The target was an aryl-sulfate sulfotransferase N-terminal domain-containing protein from Bacillota: MTNPYGTNTTSVYMYFKTSDELQATYTIHCEGYNDFSRTLNNNTLSGYTTNHEYLLVGAISGQINTITVTLTNKQGNPVDTLSWSYNAPSLQGGD

The starting binder was a 124-residue nanobody: QVQLVESVGGLVQPGDSLRLSCAASGPGGNPYVMAWFRQVPGKEREFVSHILLLGTSYYADSVEGRFTISRDSAKRTVYLQMNTLAPEDTAAYYCAALRDTEDPGPDPSDYESWGQGTLVTVSS

The predicted pose of the binder on its target:
């Protein structure tokens, strides 16, 4: 698994609510790089929740990334998928 | 790294309440995750609670319902309100912080910054 905290990555903060308890999985795709994917559990055994606060690590800096978030119910069925392009800023140095 | 400073703990009686605070200072803004751990001498550090930037929080089973974590982002400070204290809550309490993760969890080895700890004693 690629280290998402490498010098060439940036993070995306997101927050949303759902009416049902759902578990989120995200994938980052960037042309020329391996996909990075994680299930977001936030220190729970199952990760099913109505309040979703996440930091999505692993976007490739200076590149256009496709981020896909899939929401799955407790029966294991995907019930929604969100996908968007994220133009990650270039790393500028500093702290 | 961010510096973390906990408030003074205390000696209390069973059933009492106590509030701890921990202020973050230094570079890097507000940490994404702030957490409390505790340790009894001779035992491993035990997860108590963590809280994210907008207040999403999680608790160890042993404290859920009795302890409440909160944060004030403007002051870069996390709090632990401890109600209905019992002798088994006696421990050194540590504030911890983690800047970047997609998987905040209970493993102390994942946390980047630590306070020096503050002692809470609940008499038996």
């Amino acid at each position: 698994m690629t280290n998402p905290y490498g010098t060439n990555t940036t993070s995306v903060y997101m927050y949303f609510k759902t009416s049902d308890e759902l578990q989120a999985t995200y994938t980052i795709h960037c042309e020329g790089y391996n996909d990075f994917s994680r299930t977001l559990n936030n220190n729970t055994l199952s990760g099913y929740t109505t309040n979703h606060e996440y930091l999505l690590v692993g976007a490739i800096s200076g590149q256009i990334n496709t981020i896909t978030v899939t929401l799955t119910n407790k029966q294991g069925n995907p019930v929604d998928t969100l996908s968007w392009s994220y133009n990650a800023p270039s790393l500028q140095g500093g702290d | 790294q961010v510096q973390l400073v906990e408030s003074v703990g205390g000696l209390v009686q069973p059933g009492d309440s106590l509030r701890l605070s921990c202020a973050a200072s230094g570079p890097g803004g507000n940490p994404y995750v702030m957490a409390w751990f505790r340790q009894v001498p001779g035992k491993e550090r035990e997860f108590v609670s963590h809280i994210l930037l907008l207040g999403t929080s999680y608790y160890a089973d042993s404290v859920e319902g009795r302890f409440t974590i909160s944060r004030d982002s403007a002051k870069r400070t996390v709090y632990l309100q401890m109600n209905t204290l019992a002798p088994e809550d006696t421990a050194a309490y540590y504030c911890a912080a983690l800047r970047d993760t997609e998987d905040p969890g209970p493993d102390p080895s994942d946390y980047e910054s630590w306070g020096q700890g503050t002692l809470v004693t609940v008499s038996s």

Numbering ran sequentially along each chain, not by an antibody scheme. At the site, the target's strands presented Y13, Y15, E53, Y54 and L55 to the binder's CDR1 and CDR2 loops, and Y26, R38, L40 and V57 to CDR3. Target loops added Y5, N42, N43, T44 and D95. All structures and outcomes here were computed, and none was confirmed by experiment. Each candidate was made from the best design so far, called the template.

Candidate 1 changed L to Y at position 52 and E to Q at 102. Binder L52 had rested against target E53, while E102 had touched target Y26, L40 and V57 and formed a salt bridge with R38. Relative to the template, the pair made a poorer predicted binder. No reliable pose emerged; losing the charge opposite R38 was a plausible cause, though neither replacement was isolated here.

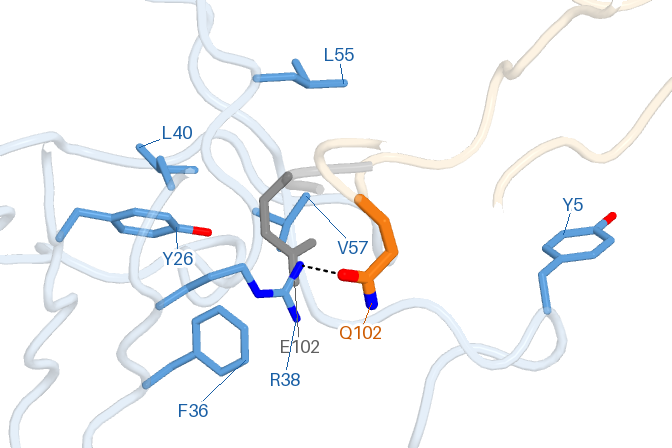
E to Q at 102 near target Y26, R38 and V57, with the old side chain gray, the new one orange and target residues blue. These views use one predicted model apiece and draw its polar contacts as dashes; the description keeps to bonds found in a majority of the models.

Candidate 2 changed Y to M at 58, R to P at 99 and D to P at 100. Binder Y58 had lain against target N43 and T44; D100 had contacted target L55, which R99 only grazed. This binder was predicted to stick far worse than the template. Its placement was uncertain, but consecutive prolines may have distorted CDR3.

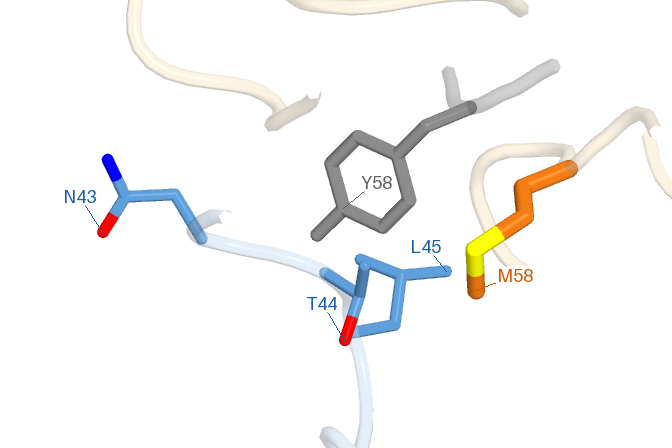
Y to M at 58, beside target N43, T44 and L45.

Candidate 3 changed G to E at 105, a CDR3 position that had brushed target N43. The model suggested that this loosened binding. The glutamate found no steady partner, so contacts explained little; perhaps the loop needed glycine's backbone freedom.

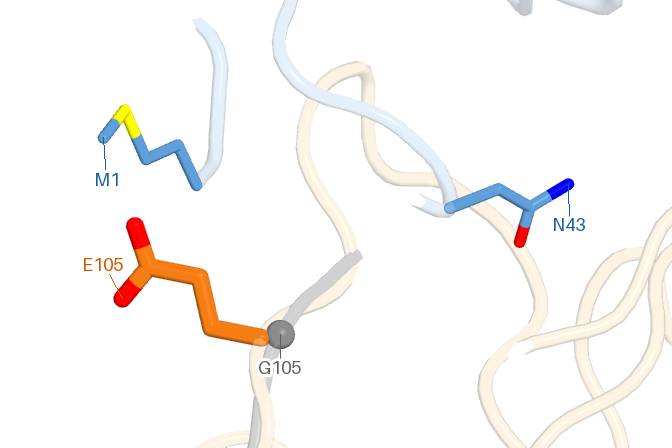
G to E at 105, with target M1 and N43.

Candidate 4 changed T to R at 101, D to S at 103 and P to L at 106. These CDR3 residues had only skimmed the target, T101 at L55 and V57, D103 at N42, and P106 at N43. In the computed complex, the variant bound far less favorably than the template. It had no dependable pose, and an altered loop shape was one possible explanation.

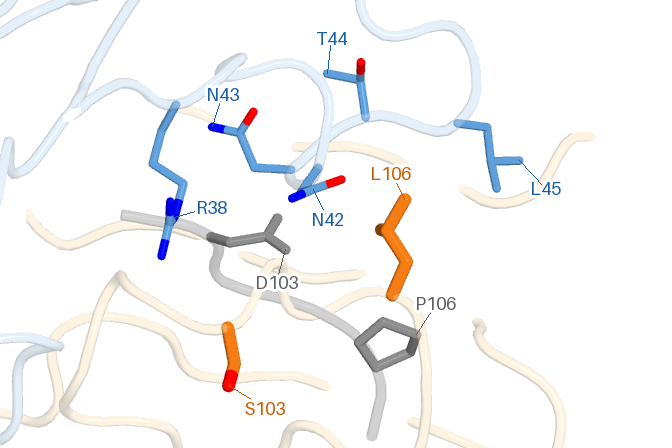
P to L at 106 and D to S at 103, near target R38, N42 and N43.

Candidate 5 changed D to K at 100 and P to S at 106, where the old residues had leaned on target L55 and grazed target N43, respectively. The predicted grip tightened, and this became the template. Binder K100 lay against target Y5 and formed a salt bridge with target D95, while binder E102 gained a hydrogen bond to Y5. S106 still only grazed N43. Lysine's reach and positive charge offered a likely explanation, although the serine could have contributed.

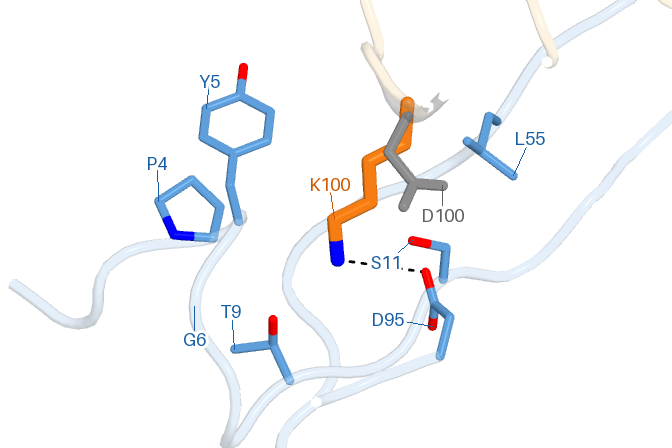
D to K at 100, among target Y5, T9, L55 and D95.

Candidate 6 changed L to N at 53, G to R at 55 and E to W at 102. The backbone of binder L53 had hydrogen-bonded to target E53, which G55 lightly touched, and E102 had bonded to target Y5 and R38. Binding dropped sharply, according to the model. No trustworthy pose remained; tryptophan's bulk and lack of charge may have suited the R38 patch poorly.

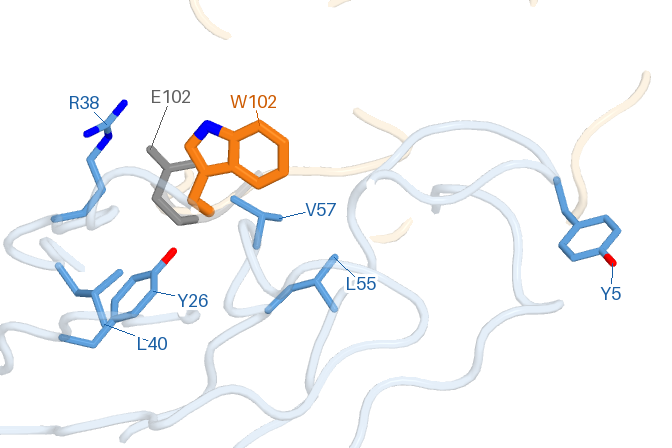
E to W at 102, facing target Y5, Y26 and R38.

Candidate 7 changed Y to L at 32 and K back to D at 100. Binder Y32, in CDR1, had nestled against target Y13, Y54 and L55 and hydrogen-bonded to the backbone of E53 and L55; K100 had paired with target D95. These replacements made a far poorer predicted binder than the template. The pose was unresolved, but leucine lacked tyrosine's ring and hydroxyl, and aspartate might have repelled D95.

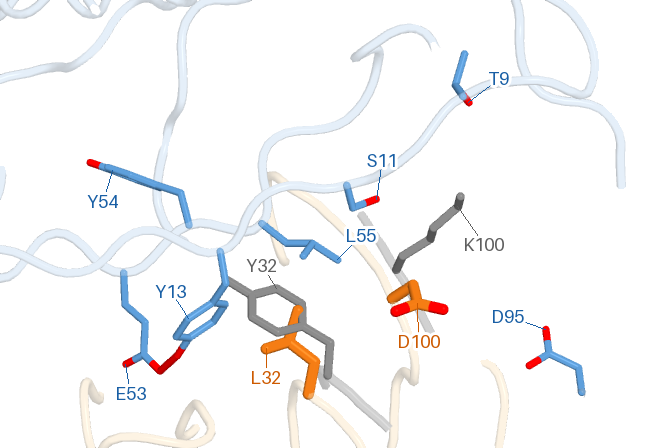
K to D at 100 and Y to L at 32, with target Y13, L55 and D95.

Candidate 8 changed L to K at 52 and L to Y at 54. Both CDR2 leucines had pressed on target E53, and L54 also on target Y13 and Y15. The resulting binder was expected to stick much worse than the template. It could not be placed reliably. A lysine near E53 might have seemed attractive, but charge or added bulk may have disrupted close packing.

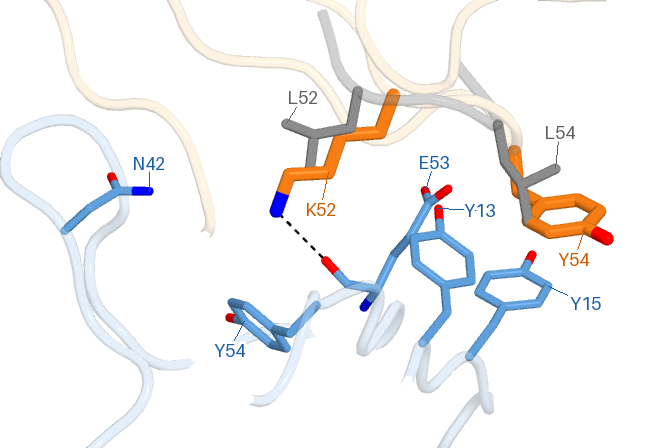
L to Y at 54 and L to K at 52, near target Y13, Y15 and E53.

Candidate 9 changed L to F at 53, L to T at 54 and Y to N at 58. Both leucines had made backbone hydrogen bonds to target E53, with L54 also against Y13 and Y15, while Y58 had touched target N43. Modeling suggested greatly loosened binding. No clear pose was found; the short, polar threonine may have covered the target tyrosines poorly.

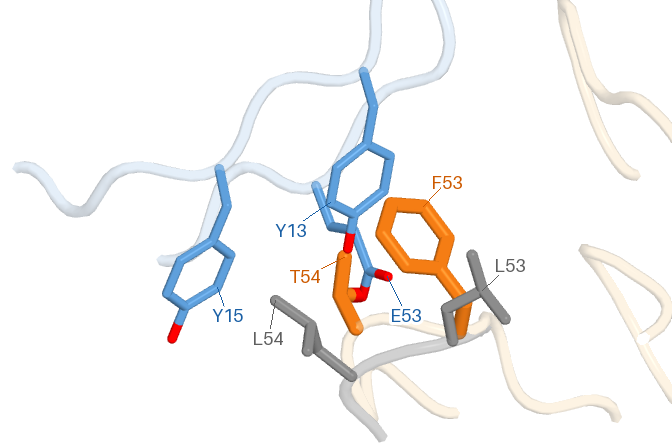
L to T at 54 and L to F at 53, laid onto the template's pose beside target Y13, Y15 and E53.

Candidate 10 changed G to R at 55 and P to F at 104. Binder G55 had brushed target E53, and P104 had shared a backbone-to-backbone hydrogen bond with target N43. In the prediction, this variant bound much less favorably than the template. Its contacts were uncertain, but glycine and proline often shape turns, so either loop could have been disturbed.

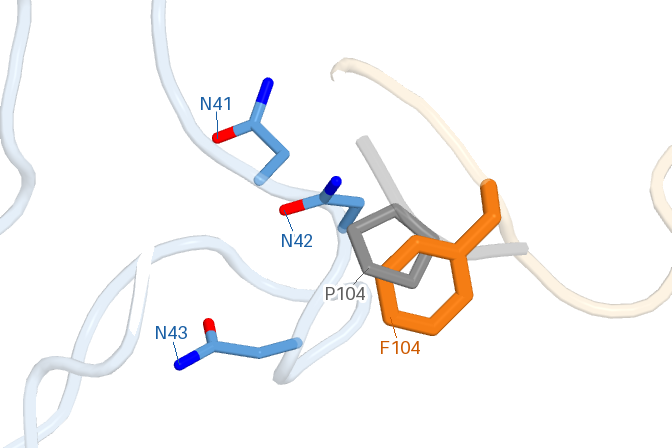
P to F at 104, beside target N41, N42 and N43.

Candidate 11 changed Y to L at 32, Y to V at 58 and P to N at 104. Binder Y32 had sat against target Y13, Y54 and L55, and the other two had met target N43. The modeled grip loosened greatly. No convincing pose appeared, perhaps because contacts in all three binding loops were altered together.

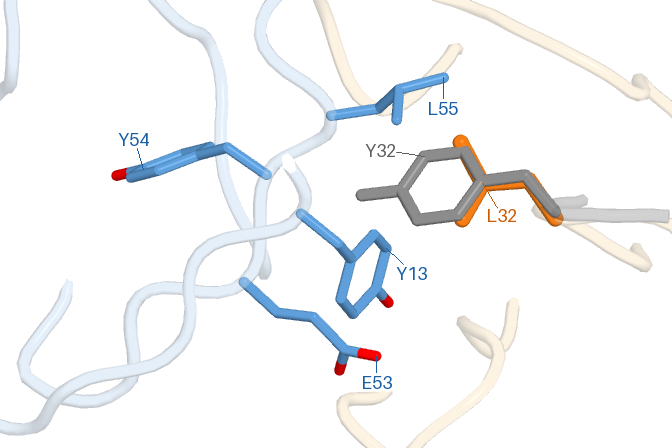
Y to L at 32, with target Y13, E53, Y54 and L55.

Candidate 12 changed only E to Q at 102. The glutamate had lain against target Y26, L40 and V57, hydrogen-bonded to Y5 and paired with R38. Predicted binding fell steeply, and the pose became unreliable. Because glutamine nearly matched glutamate in size, the likely loss was the negative charge facing R38.

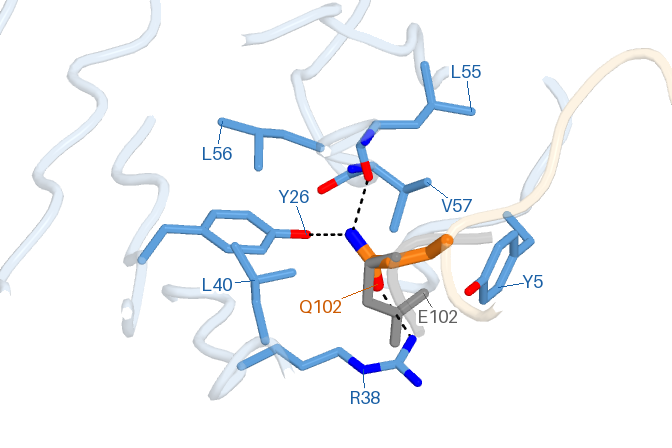
E to Q at 102, among target Y5, Y26, R38 and L40.

Candidate 13 changed H to W at 50, in CDR2, where histidine had touched and hydrogen-bonded to target N43. The replacement made a better predicted binder and was carried into the template. W50 rested on target N42, binder L53 gained contact with target Y13, and binder Y58 lost its contact with N43. The broader ring may have seated CDR2 better, outweighing the lost hydrogen bond.

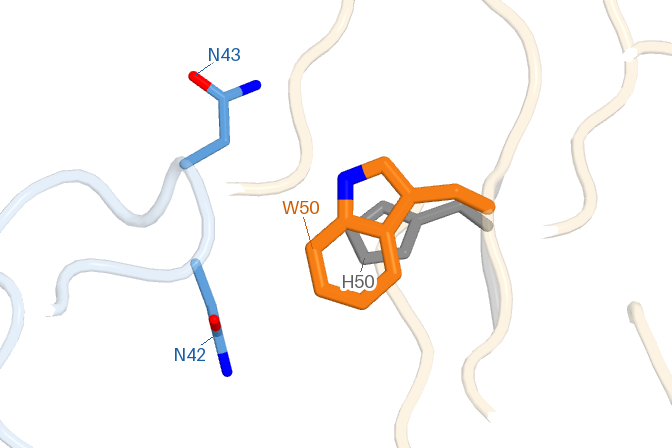
H to W at 50, beside target N42 and N43.

Candidate 14 changed E to D at 102, where glutamate had contacted target Y5, R38, L40 and V57. This binder was predicted to stick about as well as the template, which was retained. Aspartate kept the R38 salt bridge and Y5 hydrogen bond and added a bond to target Y26, but left L40; binder K100 also lost its bridge to target D95. The gains and losses apparently balanced.

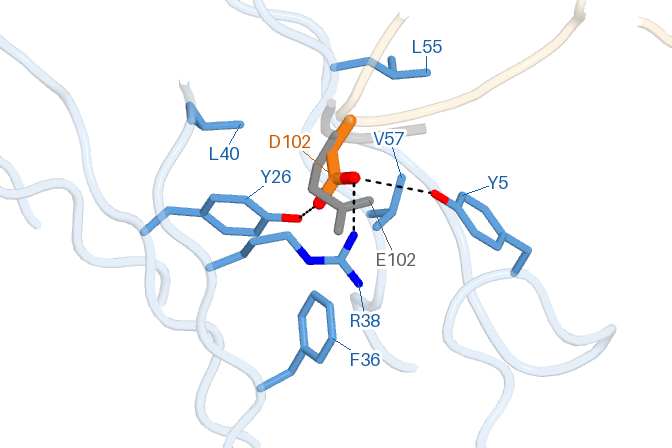
E to D at 102, with target Y5, Y26, R38 and L40.

Candidate 15 changed P to Y at 104, where the template's proline had rested on target N42. The modeled complex suggested far looser binding. Tyrosine still touched N42, but binder E102 shifted toward target Y54 and L55, losing its Y5 hydrogen bond and its packing against R38. Binder K100 lost a hydrogen bond to target T9. Proline's rigidity had probably kept these CDR3 neighbors in position.

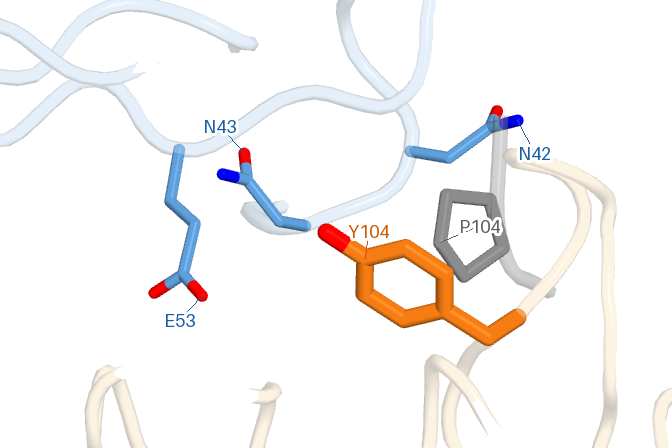
P to Y at 104, with target N42, N43 and E53.

Candidate 16 changed E to V at 102 and P to Q at 104. The glutamate had bonded to target Y5 and R38, and the proline had met target N42. The variant was computed to bind far less favorably than the template. It lacked a credible pose, plausibly because both the charge and the loop's stiffness were gone.

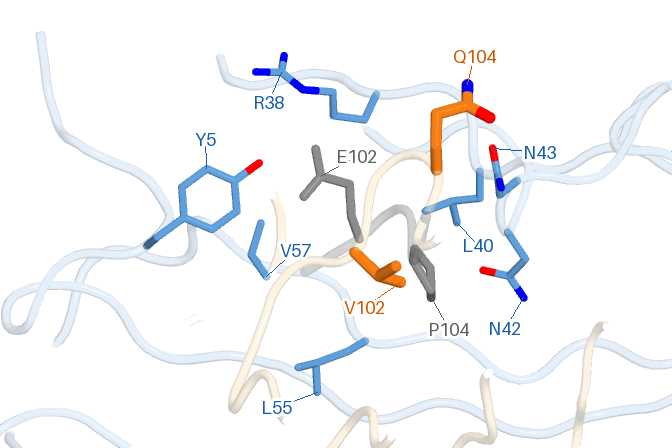
E to V at 102 and P to Q at 104, laid onto the template's pose near target Y5, R38 and N42.

Candidate 17 changed P to V at 27, L to M at 54 and E to D at 102. Binder P27, in CDR1, had made no lasting contact; L54 had touched target Y13, Y15 and E53, and E102 target Y5, R38, L40 and V57. The predicted grip tightened, and all three replacements were kept. V27 still had no steady partner, and M54 held Y15 and E53 but left Y13. D102 bonded to Y5, Y26 and R38, and binder D103 gained its own salt bridge to R38. That pairing may have helped, but aspartate at 102 alone had been neutral, so the gain seemed to require at least one of the other replacements.

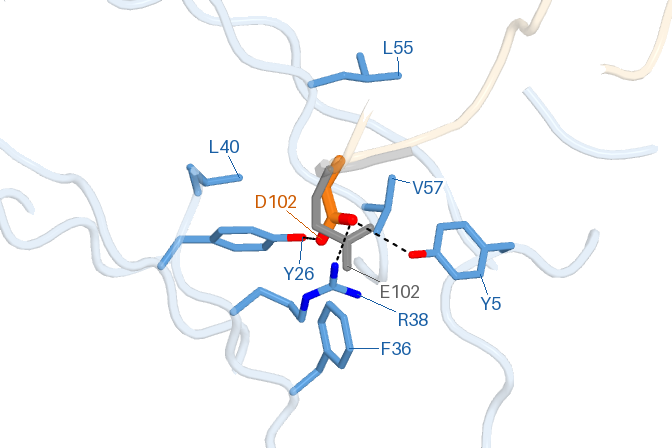
E to D at 102, among target Y5, Y26, R38 and V57.

Candidate 17 was the best design overall, predicted to bind far better than the start, with a confidently modeled interface. It carried V27, W50, M54, K100, D102 and S106: QVQLVESVGGLVQPGDSLRLSCAASGVGGNPYVMAWFRQVPGKEREFVSWILLMGTSYYADSVEGRFTISRDSAKRTVYLQMNTLAPEDTAAYYCAALRKTDDPGSDPSDYESWGQGTLVTVSS

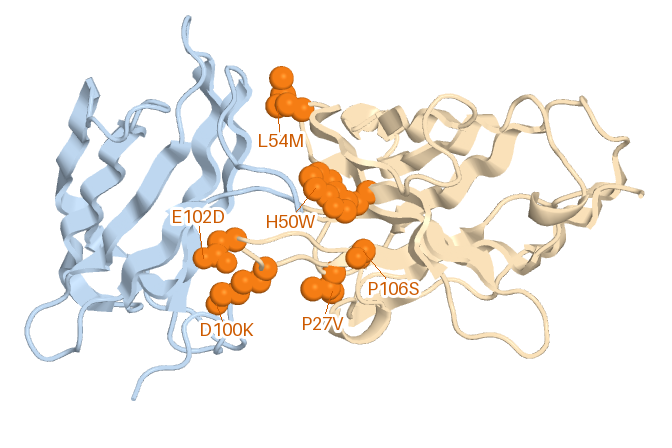
The whole final complex, with the target pale blue, the binder pale orange and side chains that differ from the start as orange spheres.

The predictions most clearly favored an acid at binder position 102, either glutamate or aspartate, facing target R38 and the nearby tyrosine hydroxyls. They also favored tryptophan at 50 against target N42 and N43, proline at 104 and glycine at 105.

Evidence from combined replacements was less direct. It supported lysine at 100, which ended up against target Y5 and hydrogen-bonded to G6 and T9, and tyrosine at 32 against target Y13, Y54 and L55. In CDR2 it supported nonaromatic, hydrophobic side chains at 52 to 54, along target Y13, Y15 and E53. Binder T56 and Y58 completed that surface, hydrogen-bonding to target N51 and E53 and to T44, respectively.

The predictions argued against removing the charge at 102 or replacing the proline and glycine that probably shaped CDR3. More tentatively, they disfavored leucine at 32, prolines at 99 and 100, and polar, charged or aromatic replacements at 52 to 55.